The target was UDP-N-acetylglucosamine kinase from Actinomycetes.

Target sequence: MNEALLITGTVGAGKTSVAEALGDLLAERGTPHAVIDLDWLRCMWPAPPGDPFNGAITLRNLRAMAENFVVAGARRLILAGVIESRAERDAHQDALSMPLTVCRLRVDLTVVRERLRRRNPDQPWFLDRASELDRILEREKVEDVVVDTTTASLSQAAAAVSSAVGW

Starting minibinder: SISKESLKSLRKDAQELRDKAKRRKASGSGSAILSLIIAMLKNMIEVLDEAIKNNDLSVFRGYADMLIFLQRLV

In silico complex, binder last:
Amino acid sequence: MNEALLITGTVGAGKTSVAEALGDLLAERGTPHAVIDLDWLRCMWPAPPGDPFNGAITLRNLRAMAENFVVAGARRLILAGVIESRAERDAHQDALSMPLTVCRLRVDLTVVRERLRRRNPDQPWFLDRASELDRILEREKVEDVVVDTTTASLSQAAAAVSSAVGW
Amino acid sequence: SISKESLKSLRKDAQELRDKAKRRKASGSGSAILSLIIAMLKNMIEVLDEAIKNNDLSVFRGYADMLIFLQRLV
């Protein structure tokens, strides 16, 4: 059975790194899989009218890429990215045409802010966005499960996500 | 909280990243995607300038996320 998992969370929560670590864990188990960073699917200029962030092409690319990976033998698709509403979740589910589980990484905002300051000092808008998105995710409840990874290593986080979603 | 200062800060860092991307392209050692990144940042800066002028905070979320991603590439 083919399944998809979206690893989401606020900026600085480690979405891409945890997705890659989960891929490593699946590889160790011999589970055929693919990893998709949703941000890479939106790199297009100019943006179509009314779609400044390339949302529609992102979904078309996701559908095509998912189909190709499944044909090539992948059984688990790991996605990393942000979904801010249940409508956006539904659109991704429709594009994938397979069961989608959404796992939200929760990281204490103090730790997130420390990570962001270390990576990009003197960028207050970055911290503003992290706090805003965290609040949106708490309100919108787009996820099926929440995994707190505040004190986890990447391998511990991947194992916790695997356990929480039944992978 | 998001403010006009958030937009000004974002605009400043978008310009700095665009300048960095241009320098990498000029050195001949950048990725093939640098021209796309430079064009995306030009558009972002133009929109942010208008938004700052009009005190329109609604554009912050999308362009903040875009800059976060583009910073990883440059």

All structures and binding outcomes here were computed predictions, not measurements.

## Round 1: S9W+R72Q+L73F

Carrying S9W+R72Q+L73F, the binder was predicted to bind worse than the starting design, which remained the template, the best design so far. Binder Q72 lost the salt bridge that arginine had made with target D37. The larger W9 touched target P124 as well as W125, and F73 stayed against target W40. Losing the charge pair may have hurt, but the mutations were not tested separately.

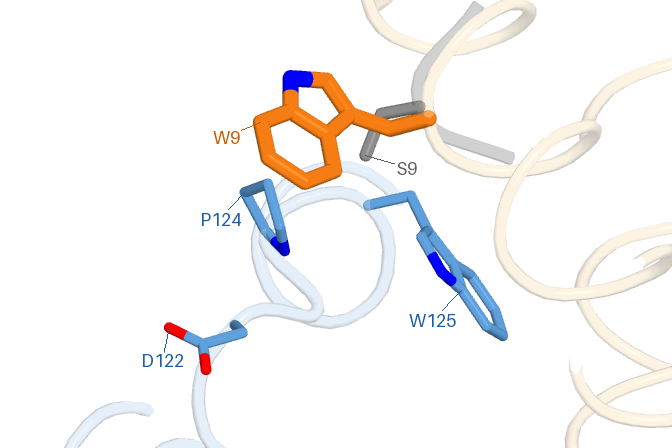
S9W, with the old side chain in gray, the new one in orange, and target D122, P124 and W125 in blue. In every panel, a dashed line is a polar contact in that particular model; the text counts only contacts that most of the models share.

## Round 2: S9E+R61Y+Q71N

In the S9E+R61Y+Q71N variant, the binder's predicted hold on the target was weaker. In the template, S9 and Q71 had rested on target W125, Q71 had hydrogen-bonded to target Q123, and R61 had paired with target E84. The variant could not be placed reliably on the target, so its contacts offered no explanation.

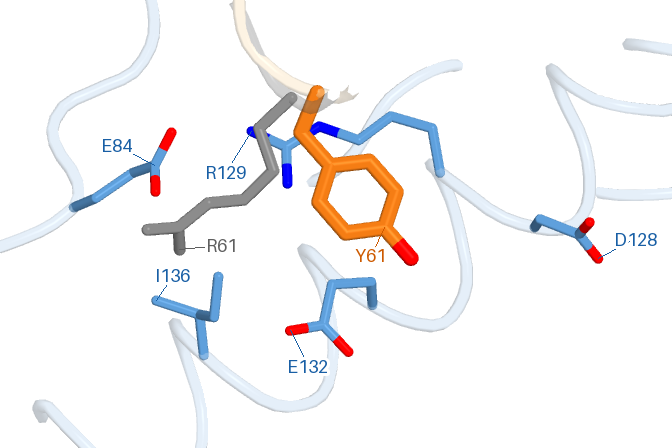
R61Y with target E84, R129 and E132.

## Round 3: I33L+N43D+R61P

With I33L+N43D+R61P, the design ranked above the template in predicted binding and replaced it. Binder L33 settled against target W40 and binder D43 hydrogen-bonded to target W45, tryptophans that the old residues had only grazed. Binder P61 gave up the salt bridge to target E84 and lay against E132. Better engagement of the tryptophans plausibly helped, though no single mutation could be credited.

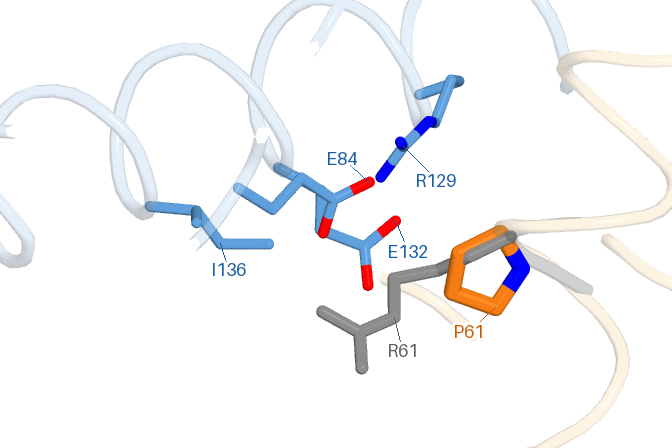
R61P with target E84, R129 and E132.

## Round 4: F69Y

After F69Y, the binder was predicted to hold the target more loosely than the template did. Binder F69 had nestled against target D39, W40 and C43. Tyrosine lost the contact with W40, as did binder L73. The only chemical difference was a hydroxyl, suggesting that this site preferred a ring with a nonpolar tip.

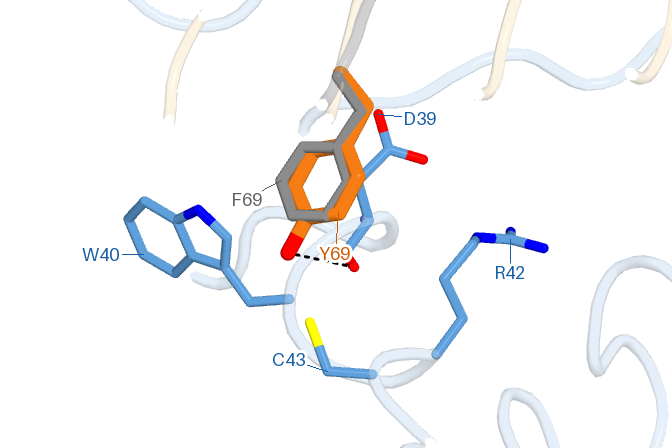
F69Y beside target D39, W40 and C43.

## Round 5: S9T+M66W+Q71N

Carrying S9T+M66W+Q71N, the binder was expected to bind like the template, which was kept. Binder T9 still met target W125, and W66 took over methionine's contacts with target R42 and F53. Binder N71, a carbon shorter than glutamine, lost the hydrogen bond to target Q123. New contacts from binder M40 to target C43 and M44 may have compensated.

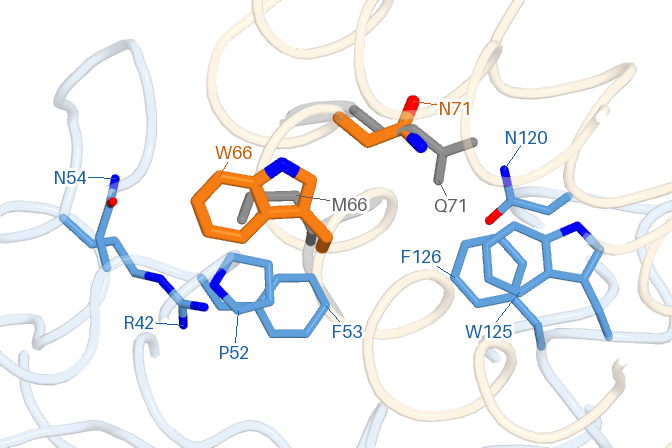
M66W+Q71N with target R42, F53 and W125.

## Round 6: L10H+L67V+F69W

In the L10H+L67V+F69W variant, the computed hold on the target was far weaker. The mutations altered two hydrophobic patches at once: binder L10 and L67 had lain against target W125, and binder F69 against target W40 and C43. No trustworthy arrangement of the complex emerged, leaving the cause unresolved.

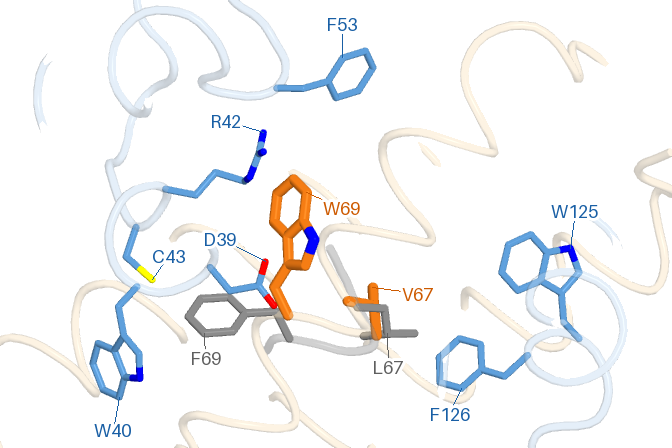
L67V+F69W with target W40, C43 and W125.

## Round 7: D13E+P61W+M66D

With D13E+P61W+M66D, the design fell far below the template in predicted binding. Locally, the changes looked reasonable: E13 hydrogen-bonded to target Q123, W61 spread over target D128, R129 and E132, and D66 formed a salt bridge with target R42. However, binder I2 and S6 lost their contacts around target D128. The bulky tryptophan may have displaced the binder's N-terminal end.

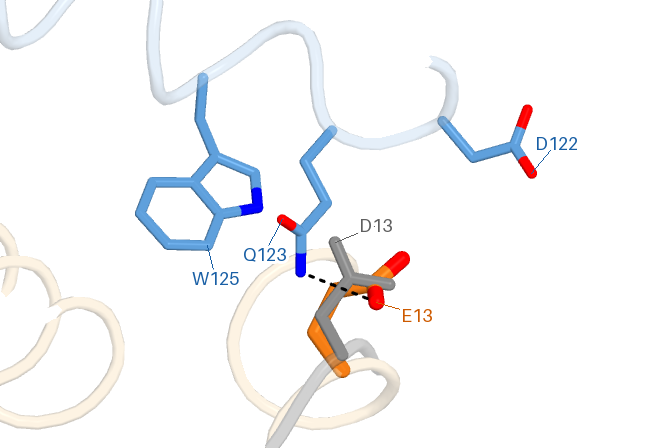
D13E near target D122, Q123 and W125.

## Round 8: I2F+L33F+R72Q

After I2F+L33F+R72Q, the modelled binder held on about as tightly as the template, which stayed in place. Binder F2 kept target E132 but lost D128, and F33 remained on target W40. Binder Q72 gave up arginine's salt bridges, which in this template reached target D37 and D39. They appeared dispensable, at least in this combination.

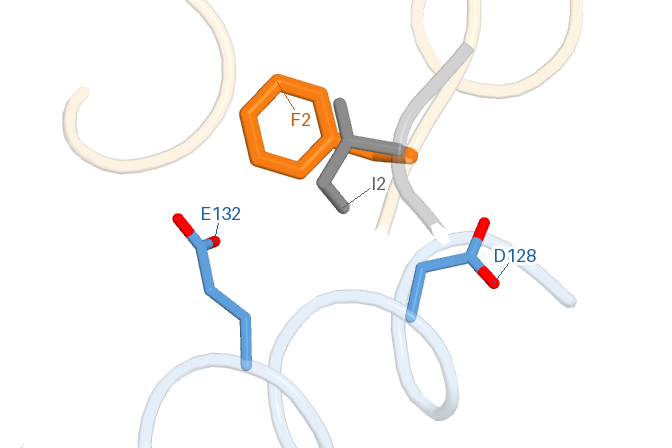
I2F beside target D128 and E132.

## Round 9: S1N+L67V+F69Y

Carrying S1N+L67V+F69Y, the binder was predicted to bind worse than the template. Binder N1 only brushed the target, and V67 preserved leucine's contact with target W125. Binder Y69 gained a hydrogen bond to the backbone of target D39 but left W40 and C43. As in round 4, binder L73 also came off target W40, pointing to tyrosine as a likely cause.

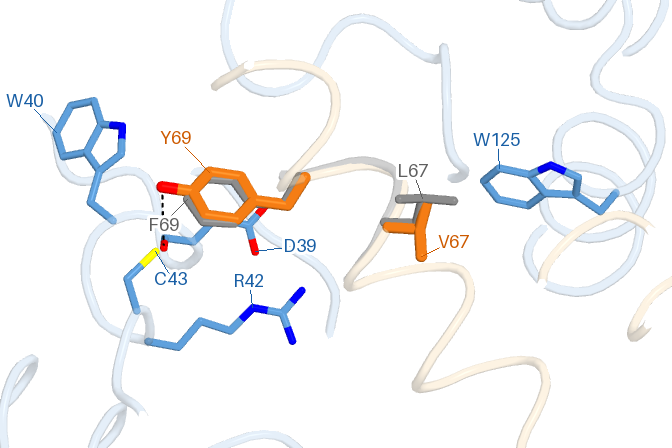
L67V+F69Y with target D39, W40 and W125.

## Round 10: A39F+D65K+F69L

In the A39F+D65K+F69L variant, the predicted grip was much weaker. Reversing the charge at binder position 65 exchanged a salt bridge with target R129 for one with E88, and a like-charged neighbor, target E84, for another, R42. Binder L69 failed to reach target W40, while F39 stayed on target W45. The charge reversal, the lost ring at 69, or both could have contributed.

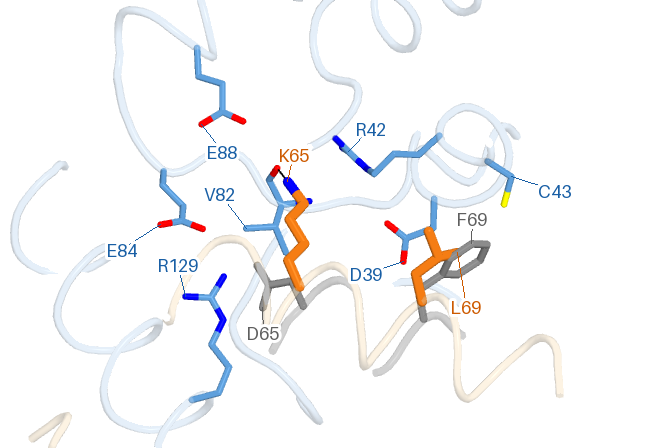
D65K+F69L with target R42, E84, E88 and R129.

## Round 11: S9M+F60E+F69R

With S9M+F60E+F69R, the design ranked far below the template as a predicted binder. Binder E60 met target F53 instead of W125 and R129, and M9 only skimmed target W125. Binder R69 lost target W40 and C43 and brought its positive charge near target R42. Repulsion and lost aromatic packing were both plausible costs.

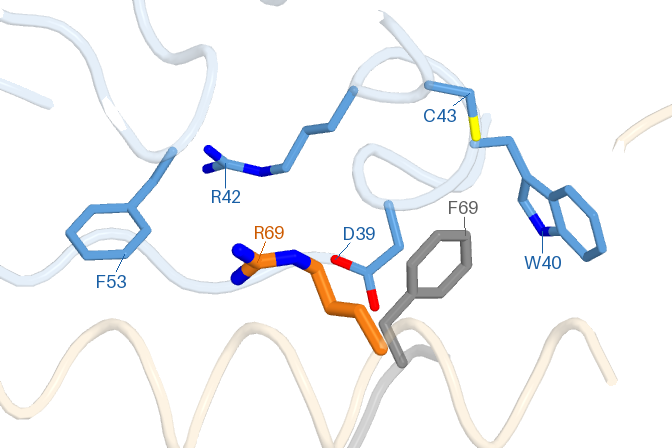
F69R near target D39, W40 and R42.

## Round 12: F60D+G62F+M66E

After F60D+G62F+M66E, the binder was expected to hold on about as tightly as the template, and the mutations were not kept. Binder position 60 again left target W125 and R129 for F53. Meanwhile, F62 covered target R42 and F53, where glycine had offered almost nothing, and E66 paired with R42's positive charge. The gains may have balanced the losses.

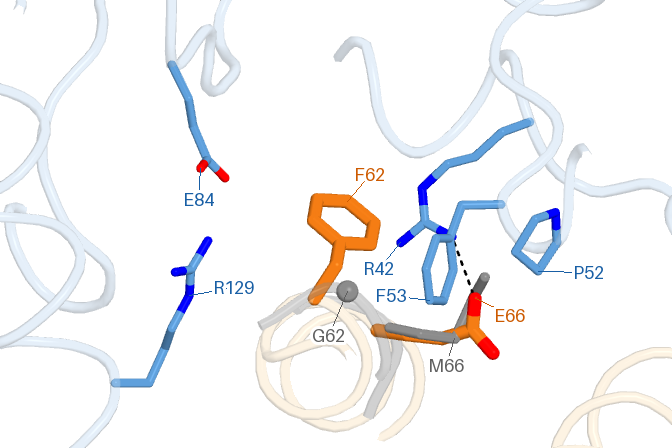
G62F+M66E beside target R42 and F53.

## Round 13: S1P

Carrying S1P, the binder was predicted to bind like the template, which was retained. Serine and proline both made only glancing contact with target D128, so the tip of the chain probably contributed little.

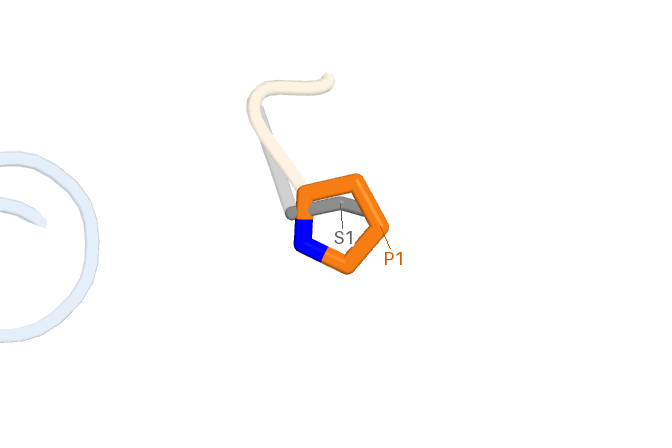
S1P, with no target residue close enough to draw.

## Round 14: D13S

In the D13S variant, the binder's computed hold was stronger, and this design became the template. Binder D13 had touched target Q123 and hydrogen-bonded to W125. Serine hydrogen-bonded to both while still resting against W125. Its small, neutral hydroxyl can donate as well as accept hydrogen bonds, which may have suited this spot better than a carboxylate. Binder E13 had also bonded to target Q123 in round 7, but without the bond to W125 and alongside other mutations.

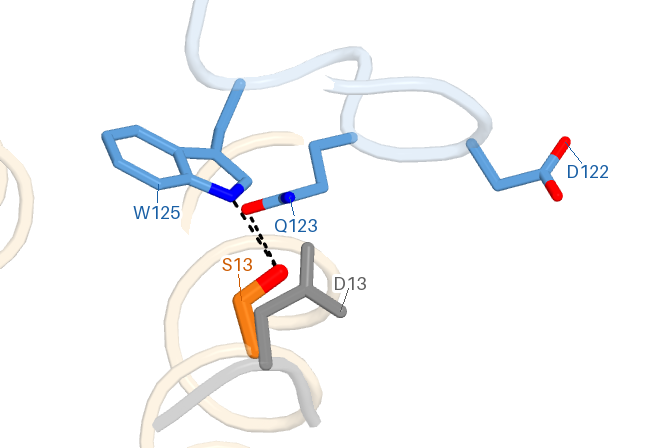
D13S near target D122, Q123 and W125.

## Round 15: L34I

With L34I, the design ranked alongside the template in predicted binding and was set aside. Neither side chain made lasting contact with the target, so this conservative swap in the binder's second helix had little obvious way to affect the interface.

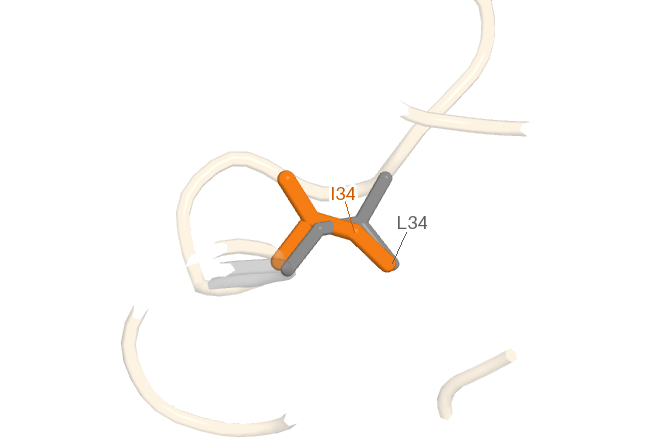
L34I, with no target residue near enough to show.

## Round 16: A39R+F60L+F69Y

After A39R+F60L+F69Y, the modelled binder held on far more loosely than the template. Binder R39 stayed on target W45, but L60 lost phenylalanine's contacts with target W125 and R129. Binder Y69 again bonded to the backbone of target D39 and missed W40. Binder I2 and S9 lost contacts too, so the large drop may have reflected disruption across the interface.

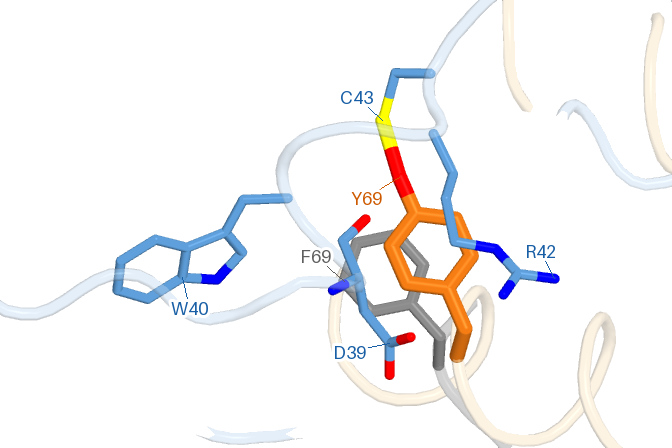
F69Y with target D39, W40, R42 and C43.

## Round 17: S6Y+L10I+M66L

Carrying S6Y+L10I+M66L, the binder was predicted to bind much worse than the template. Binder Y6 kept the hydrogen bond to target D128 and I10 stayed on target W125, while L66 scarcely reached target R42 and F53. Binder I2 and S9 lost contacts, but the same losses had been tolerated in round 12. The contacts did not clearly explain so large a drop.

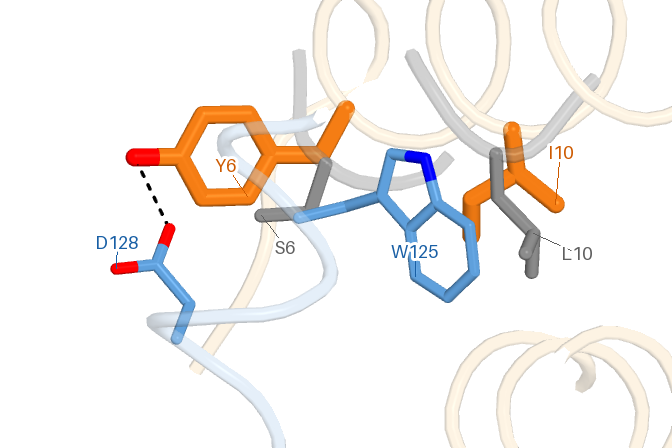
S6Y+L10I beside target W125 and D128.

## Round 18: S31G+M40K+L70Y

In the S31G+M40K+L70Y variant, the predicted hold was stronger, making it the new template. Binder K40 kept methionine's contact with target W45 and added a hydrogen bond to the backbone of target M44. Lysine can do both jobs, with a hydrocarbon stem for packing and an amine at its tip. Binder R72 also gained a hydrogen bond to target T16. Binder positions 31 and 70 had no persistent target contact before or after, but could have helped indirectly.

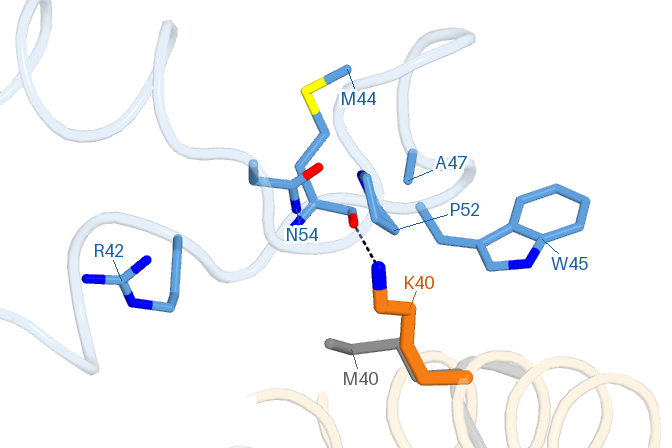
M40K near target R42, M44 and W45.

## The final design

The best design came from round 18 and carried D13S+S31G+I33L+M40K+N43D+R61P+L70Y. It was predicted to bind far better than the starting design, and its interface was modelled with confidence.

Final sequence: SISKESLKSLRKSAQELRDKAKRRKASGSGGALLSLIIAKLKDMIEVLDEAIKNNDLSVFPGYADMLIFYQRLV

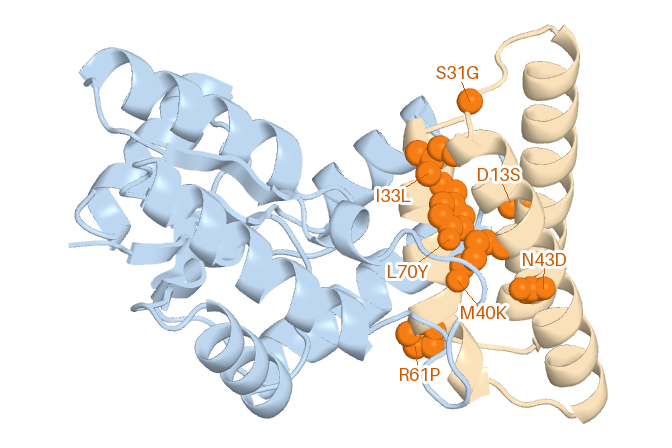
The final complex, with the target in pale blue, the binder in pale orange, and side chains that differ from the start as orange spheres.

## What this target wants

The predictions favored hydrophobic packing around three target tryptophans, edged with hydrogen bonds. Binder L10, F60, A64, L67 and I68 supplied nonpolar surface for target W125. Small polar residues fitted nearby: binder S13 bonded to target Q123 and W125, S9 to the backbone of W125, and S6 to target D128. D13S was the only gain traced to a single mutation.

Target W45 was met by binder L36, A39 and the long side chain of K40, with binder D43 as a hydrogen-bond partner. Target W40 was covered by binder L33, F69 and L73. The support for L33, K40 and D43 came from combined mutations. Elsewhere, binder Y63 and M66 lay against target F53, the acidic D65 paired with target R129, and the basic R72 paired with target D37 and D39, although R72 was replaceable in one combination.

Above all, the predictions favored keeping phenylalanine at binder position 69. Every variant with tyrosine, tryptophan, leucine or arginine there fared worse, and all that could be placed lost that position's contact with target W40, though only tyrosine was tested alone. More tentatively, the predictions argued against replacing binder L10 or reversing the charge of binder D65, and against chasing a new salt bridge or hydrogen bond at the expense of packing on the target's tryptophans.